The target is a bacterial SMI1/KNR4 family protein.

Target sequence: MANAFDKYLSSLELNDPASIDEIENAEKTLEVTLPSSYKEFLRTSNGAEGDIGENFYLMLWKVDELAELNEAYGVDEFAEGLLLIGSDGGDIAFGFDKRTAMMNIIAVPFIGMSLEEVKRAGGDFVDFLKNLYEGAEF

Starting binder: MVERLWEKLVKRLLRVYTKKLEEPKVSLLGYYRPLPKYVGFYAKVVGKNGNIKLVFRIVKIEN

Predicted starting complex, target first:
């Protein structure tokens, strides 16, 4: 395993890789450039699901589902500026904060979703996975 | 079809909430279609000691 995130994902069920075309199509539809470390993950596994560390469950959605899931959850209505990419399998959503050039990772509840409820979850995708793996609280 | 999606969601919710609640039980509160290929489920998860978590999940309909 050569990727910075492999050890953090060791207990997750992985998917077939996303193709470059699938990722570019998603960026086009979402009107965003996805962060490089997240795209590197997608090129190894198009989403994933399972235990991360001892404390969290992680669901990462498929790249071609992002636009529709963000629409269905009403993200633009309730928390404009976020791009959700997954969840803890429970009541917390995870995503990027598009309001910043860094596109840092955030956590926000699905029920009562608002920008006021947003918590920082990591500086980038690898840092986010490390934080969950190590049992950080949000 | 909706029943199959719900059964899969229940398994995932139990896997998650077994870590957080003692002997969790999952109940369906309702569902709807936010988009043609998706179902939104509202559920509650109740632990043995009465702790309640409300859950909202949107899942894709698969062929």
């Amino acid at each position: 395993m050569a990727n910075a995130f492999d050890k953090y994902l060791s207990s997750l069920e992985l998917n077939d890789p996303a193709s470059i075309d699938e990722i570019e199509n998603a960026e086009k539809t979402l009107e965003v450039t996805l962060p490089s470390s997240y795209k590197e993950f997608l090129r190894t596994s198009n989403g994933a699901e399972g235990d991360i560390g001892e404390n969290f469950y992680l669901m990462l959605w498929k790249v071609d589902e992002l636009a529709e899931l963000n629409e269905a959850y009403g993200v633009d209505e309730f928390a404009e500026g976020l791009l959700l990419i997954g969840s803890d399998g429970g009541d917390i959503a995870f995503g990027f904060d598009k309001r910043t050039a860094m596109m840092n990772i955030i956590a926000v509840p699905f029920i009562g979703m608002s920008l006021e409820e947003v918590k920082r979850a990591g500086g980038d995708f690898v840092d986010f996975l490390k934080n969950l793996y190590e049992g950080a609280e949000f | 079809m909706v029943e199959r999606l719900w059964e899969k969601l229940v398994k995932r919710l139990l896997r998650v909430y077994t870590k957080k609640l003692e002997e969790p039980k999952v109940s369906l509160l309702g569902y709807y279609r936010p988009l043609p290929k998706y179902v939104g489920f509202y559920a509650k998860v109740v632990g043995k000691n009465g702790n309640i978590k409300l859950v909202f999940r949107i899942v894709k309909i698969e062929n």

All structures and outcomes here are computed predictions of the interface, with no support from experiment.

## Trial 1: L54Y and I58H

With L54Y and I58H in strand 3, the binder ranks far worse than the starting design. Its Leu54 only grazes the target, whereas Ile58 rests against target Leu69, Ala72 and Tyr73. Polar histidine may suit this hydrophobic patch poorly, but the variant cannot be placed reliably, and either substitution could be responsible.

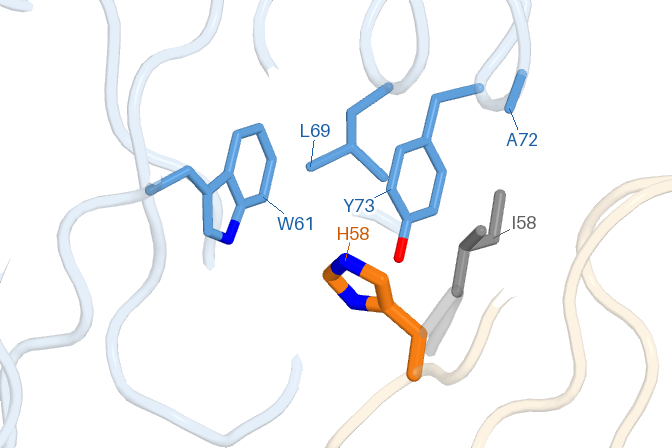
I58H near target Leu69, Ala72 and Tyr73, with the old side chain gray, the new one orange and target residues blue. Dashes in these pictures mark polar contacts in a single prediction; the text goes by what most predictions agree on, which may be fewer bonds.

## Trial 2: L35V and Y38R

The loop substitution L35V, paired with Y38R in strand 2, is predicted to be strongly deleterious. Binder Leu35 and Tyr38 lie along a target helix, where the tyrosine hydrogen-bonds to target Glu68. No dependable complex emerges, perhaps because valine has less reach and arginine cannot reproduce the ring's packing.

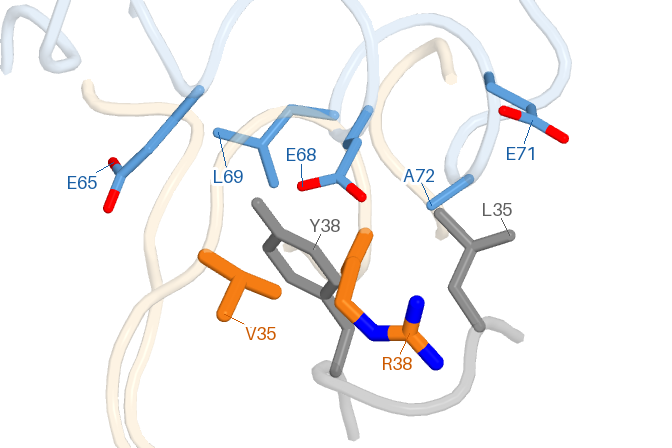
L35V and Y38R, overlaid on the earlier pose beside target Glu68, Leu69 and Ala72.

## Trial 3: Y17F and I58A

Combining Y17F in helix 1 with I58A makes the modelled interface deteriorate sharply. Binder Tyr17 hydrogen-bonds to the backbone of target Asp91, and phenylalanine lacks its hydroxyl. Alanine removes most of binder Ile58's hydrophobic bulk. Either loss might explain why the variant finds no convincing position.

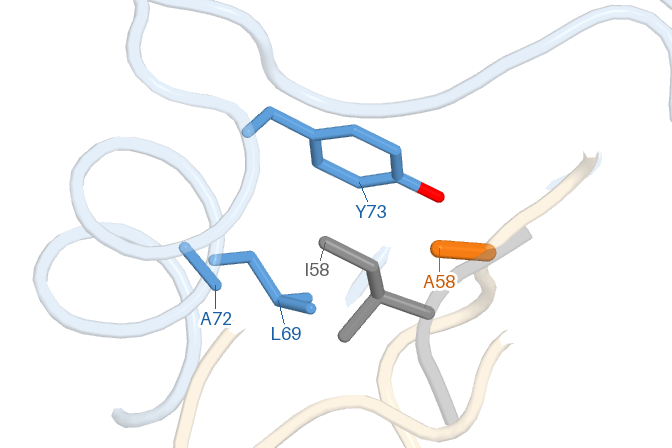
I58A on the earlier pose, facing target Leu69, Ala72 and Tyr73.

## Trial 4: F56L and I58E

The strand 3 pair F56L and I58E ranks far worse, and its placement is uncertain. Leucine replaces a ring that lies against target Tyr73 and Ile111. Glutamate brings negative charge to a hydrophobic patch on an acidic helix, which is probably costly.

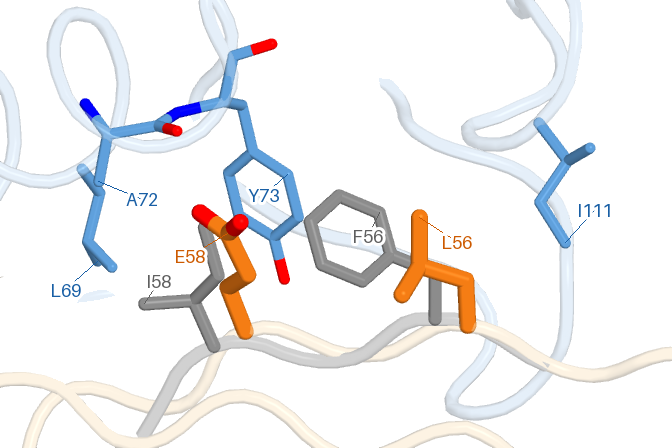
F56L and I58E on the earlier pose, near target Leu69, Tyr73 and Ile111.

## Trial 5: Y17R and L54I

Y17R with L54I is predicted to be highly deleterious, leaving no reliable complex. Arginine might seem a natural partner for target Asp91, but binder Tyr17 engages that residue's backbone and covers target Gly90. Shape may matter more than charge here, although L54I could also contribute.

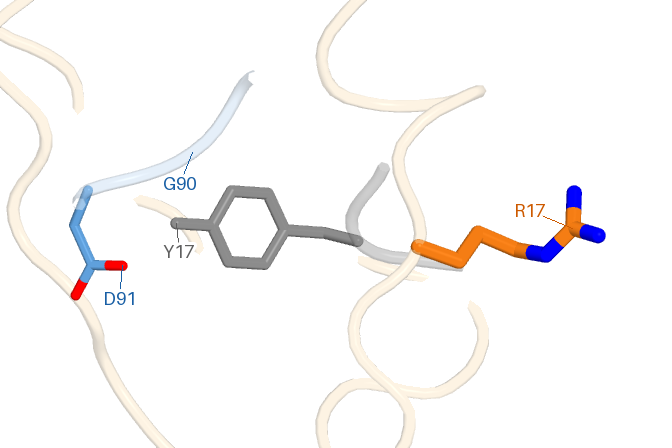
Y17R superimposed on the earlier pose at target Gly90 and Asp91.

## Trial 6: Y32F and R57E

When Y32F in strand 1 accompanies R57E in strand 3, the design ranks far worse. Binder Tyr32 merely brushes target Ala72, while binder Arg57 hydrogen-bonds to the backbone of target Gly89 and Gly90. A carboxylate cannot donate hydrogen bonds and may be repelled by nearby aspartates, though no trustworthy model confirms this.

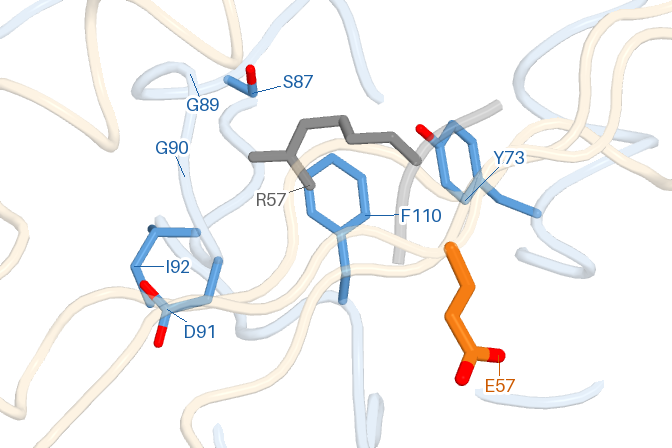
R57E on the earlier pose, beside target Gly89, Gly90 and Phe110.

## Trial 7: Y38R and L54I

The modelled interface deteriorates severely under Y38R and L54I, and the binder's position is unresolved. Since binder Leu54 makes little contact, the likelier cause is removing the Tyr38 ring from target Glu68 and Leu69.

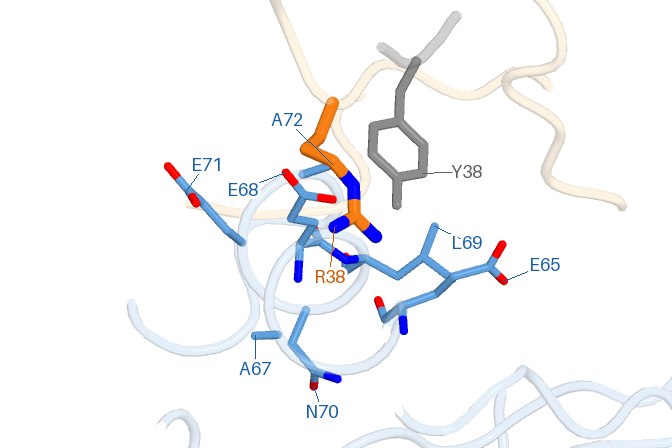
Y38R overlaid on the earlier pose near target Glu65, Glu68 and Leu69.

## Trial 8: Y32F and Y38H

Y32F together with Y38H ranks far worse, with no credible docking arrangement. Histidine keeps a ring at binder position 38, but may be too short to preserve tyrosine's hydrogen bond to target Glu68. The share due to Y32F is unknown.

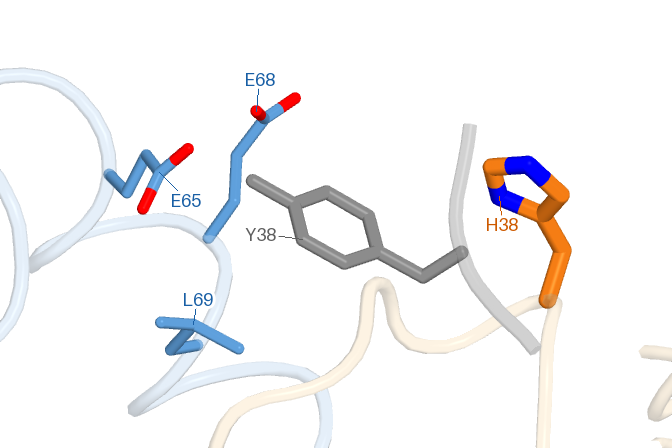
Y38H on the earlier pose, next to target Glu68 and Leu69.

## Trial 9: Y38R and V55L

Pairing Y38R with V55L in strand 3 is predicted to be strongly deleterious. Binder Val55 only skims target Gly90 and Ile111. Y38R has now left the complex unresolved alongside three different partners, which suggests, without isolating the effect, that the tyrosine matters.

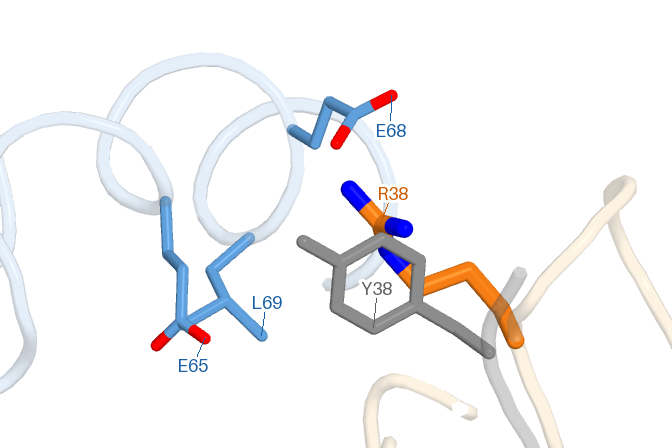
Y38R set on the earlier pose by target Glu65, Glu68 and Leu69.

## Trial 10: R15E and K60E

The charge reversals R15E in helix 1 and K60E in strand 3 rank worse. Binder Arg15 and Lys60 form salt bridges with target Asp51 and Glu65, respectively. Both disappear, and binder Glu60 sits close to target Glu65, where repulsion is likely. The starting design remains the current lead.

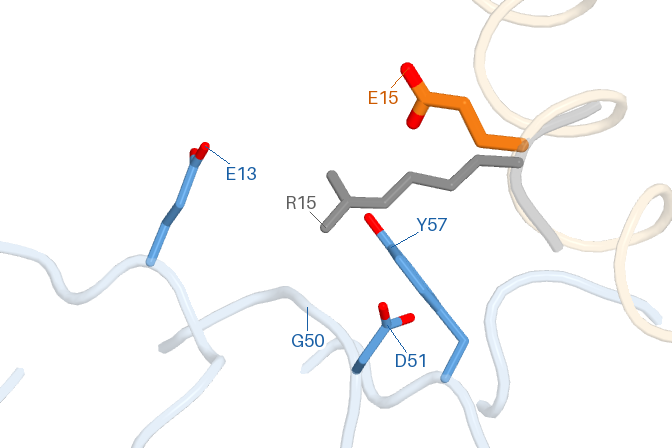
R15E near target Asp51 and Tyr57.

## Trial 11: R12G and R57Q

With R12G in helix 1 and R57Q, the modelled interface improves, and this variant becomes the current lead. Binder Gly12 gives up arginine's salt bridge to target Glu49 and its contact with target Met59. Binder Gln57 keeps the hydrogen bond to the target's Gly90 backbone but lets go of Gly89 and Phe110. These losses do not explain the gain.

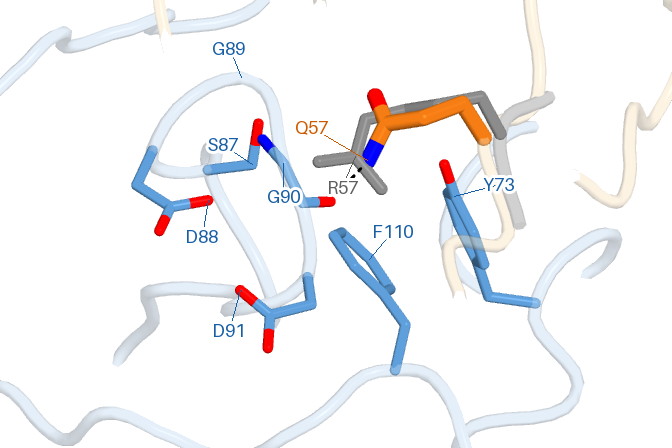
R57Q beside target Gly89, Gly90 and Phe110.

## Trial 12: L13H and V16I

L13H and V16I, both in helix 1, rank far worse than the current lead. Binder His13 settles against target Gly89, while binder Ile16 loses that contact and keeps target Tyr57. Binder Tyr17 also loses its bond to the target's Asp91 backbone, and binder Lys20 its salt bridge with target Asp88, suggesting that the helix seats differently.

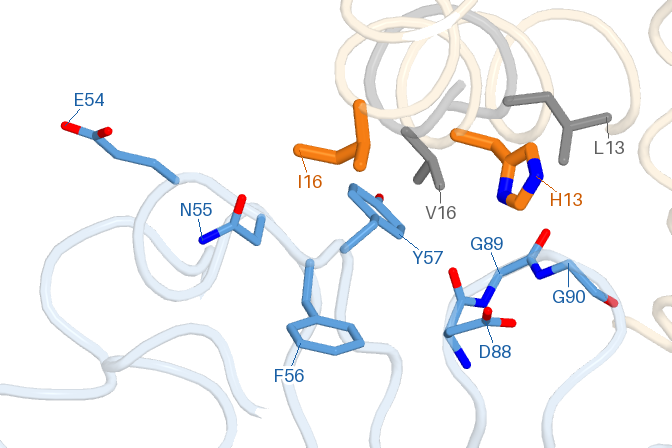
L13H and V16I near target Tyr57 and Gly89, with the old binder overlaid on the new pose.

## Trial 13: Y32F and V55R

Introducing Y32F and V55R is predicted to be severely deleterious. Both original residues touch the target only lightly, so their contacts offer little explanation, and the variant has no dependable placement. Arginine may simply be too large near target Gly90 and Ile111.

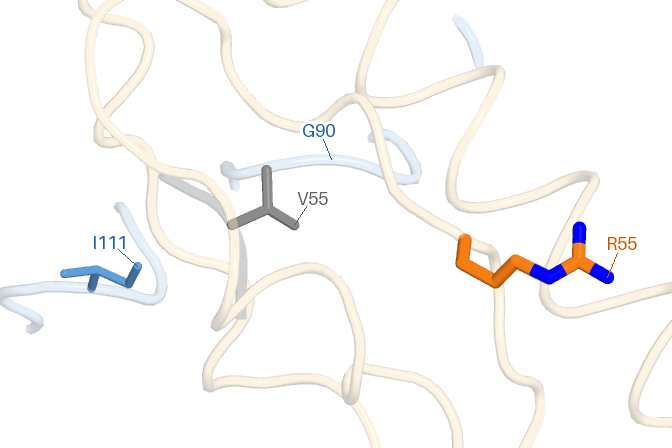
V55R on the earlier pose, near target Gly90 and Ile111.

## Trial 14: L54R and F56R

The design carrying L54R and F56R ranks better, and both substitutions join the current lead. Binder Arg54 stays peripheral. Where binder Phe56 offered only packing, Arg56 hydrogen-bonds to the backbone of target Tyr73 and Phe110, lies against target Phe110 and Ile111, and bonds through its own backbone to target Asp91. These interactions plausibly help, as may the added positive charge near an acidic surface.

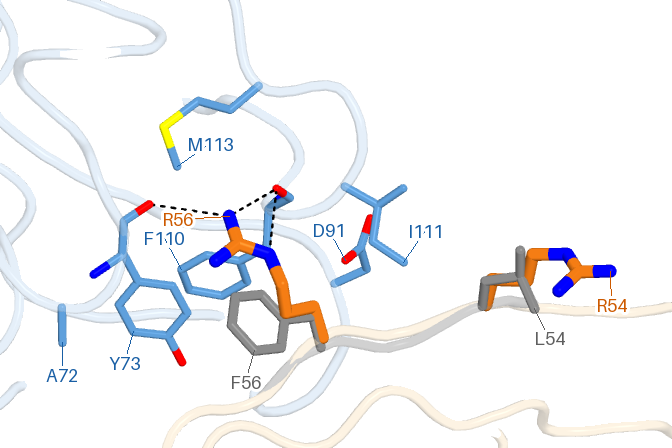
L54R and F56R with target Tyr73, Asp91, Phe110 and Ile111.

## Trial 15: V16W and R56Y

After V16W and R56Y, the modelled interface deteriorates greatly, and no reliable arrangement remains. Tryptophan may overfill the space binder Val16 occupies against target Tyr57 and Gly89, while tyrosine probably cannot reproduce the hydrogen bonds of binder Arg56.

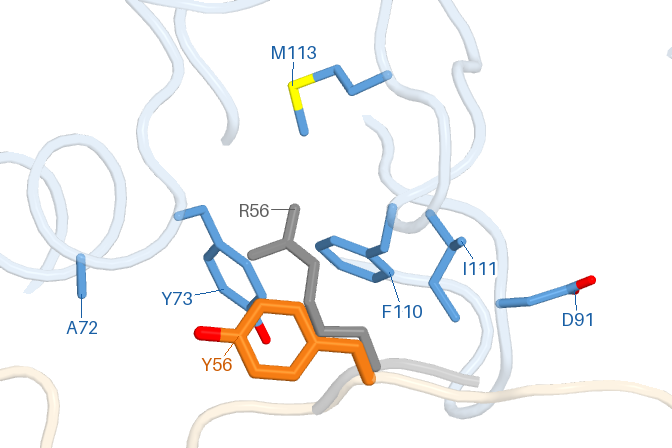
R56Y near target Tyr73, Phe110 and Ile111.

## Trial 16: R54M and R56Y

R54M with R56Y ranks worse. Binder Met54 remains marginal, and Tyr56 touches target Tyr73 and Ile111 much as phenylalanine did, without arginine's hydrogen bonds. Their loss, or the reduced positive charge, may be responsible. The milder decline than in trial 15 hints that V16W carries its own cost.

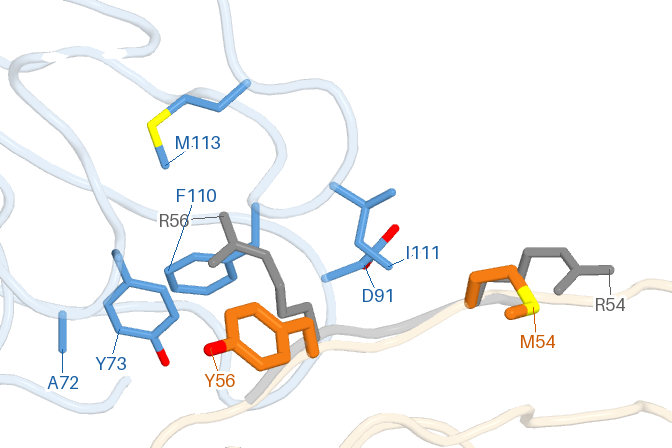
R54M and R56Y beside target Tyr73, Asp91 and Ile111.

## Trial 17: V10A and G12R

The helix 1 pair V10A and G12R is predicted to be beneficial and enters the current lead. Binder position 10 makes no lasting target contact before or after. The restored Arg12 forms a salt bridge with target Glu49 and lies across target Tyr57 and Met59, while binder Arg15 regains its bridge to target Asp51. G12R is thus the likelier contributor, which would imply that trial 11 improved despite R12G.

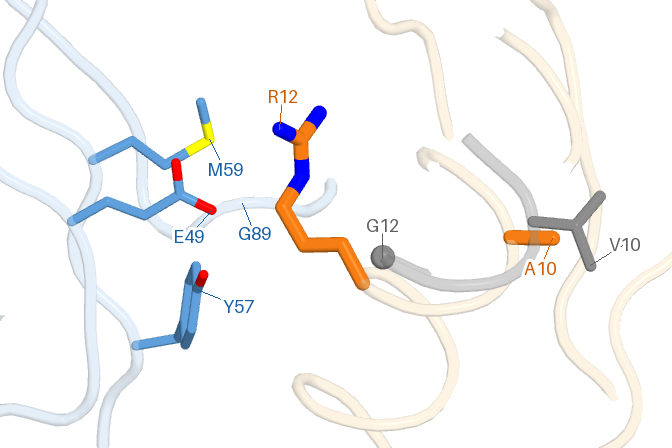
V10A and G12R, shown with target Glu49, Tyr57 and Met59.

## Trial 18: R12N and L35F

With R12N and L35F, the design ranks far worse. Binder Asn12 hydrogen-bonds to target Tyr57 but no longer reaches target Glu49 or Met59, while binder Phe35 keeps leucine's partners. The missing salt bridge may contribute, but an earlier lead managed with glycine at position 12, so the contacts do not fully explain so large a drop.

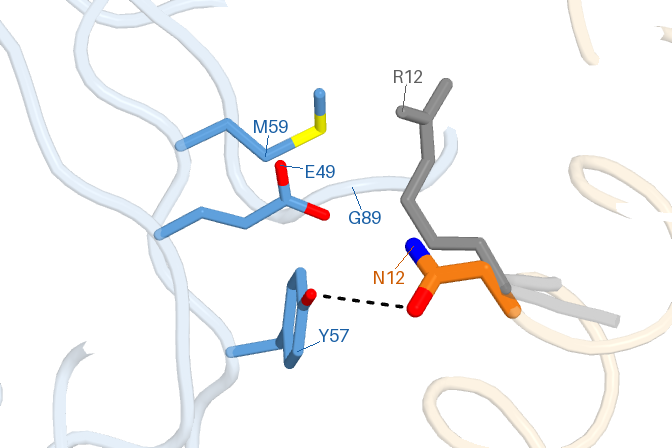
R12N near target Glu49, Tyr57 and Met59.

## Trial 19: R15N and Y17T

R15N and Y17T cause the modelled interface to deteriorate sharply. Binder Arg15 engages target Asp51 and Tyr57, and binder Tyr17 engages target Gly90 and Asp91. Neither replacement holds any steady contact, presumably because both are too short, and binder Val16 also parts from target Gly89.

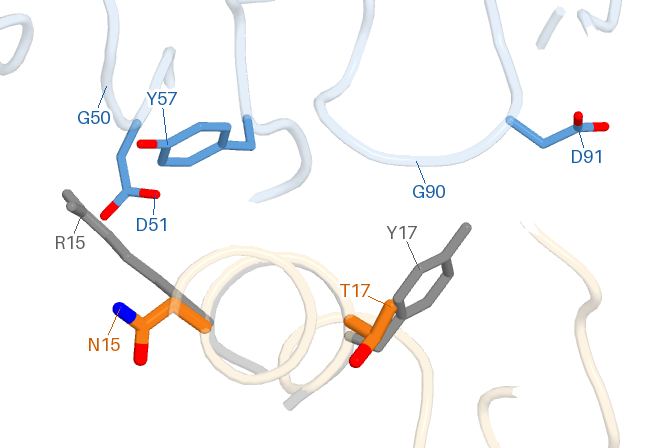
R15N and Y17T with target Asp51, Tyr57, Gly90 and Asp91.

## The final design

The best design comes from trial 17. It carries V10A, L54R, F56R and R57Q, and ranks far better than the start, with a confidently predicted interface.

Final binder: MVERLWEKLAKRLLRVYTKKLEEPKVSLLGYYRPLPKYVGFYAKVVGKNGNIKRVRQIVKIEN

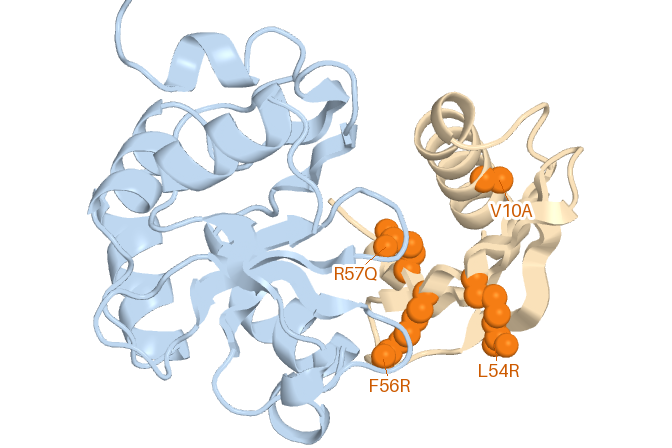
The final complex, with the target pale blue, the binder pale orange and side chains that differ from the start as orange spheres.

Against this acidic target, the predictions favor long, positive side chains along binder helix 1: Arg12 for target Glu49, and Arg15 and Lys19 for target Asp51. Beside them, they favor a compact Val16 and a hydrogen-bonding aromatic Tyr17 against the target's loop at Gly89 to Asp91. Binder Leu35, Tyr38 and Ile58 supply hydrophobic packing along the target helix from Glu68 to Tyr73, with the tyrosine adding a hydrogen bond. In strand 3, the preferred design uses Arg56 and Gln57 to bond to the target's backbone, with Arg54 at the rim.

Because substitutions come in pairs, individual preferences remain inferences. The predictions argue against acidic residues at binder positions 15, 57, 58 and 60, extra bulk at 16, and replacement of Tyr17, Tyr38 or Ile58. They favor positive charge only where it fits, since variants with arginine at 17, 38 or 55 all rank far worse.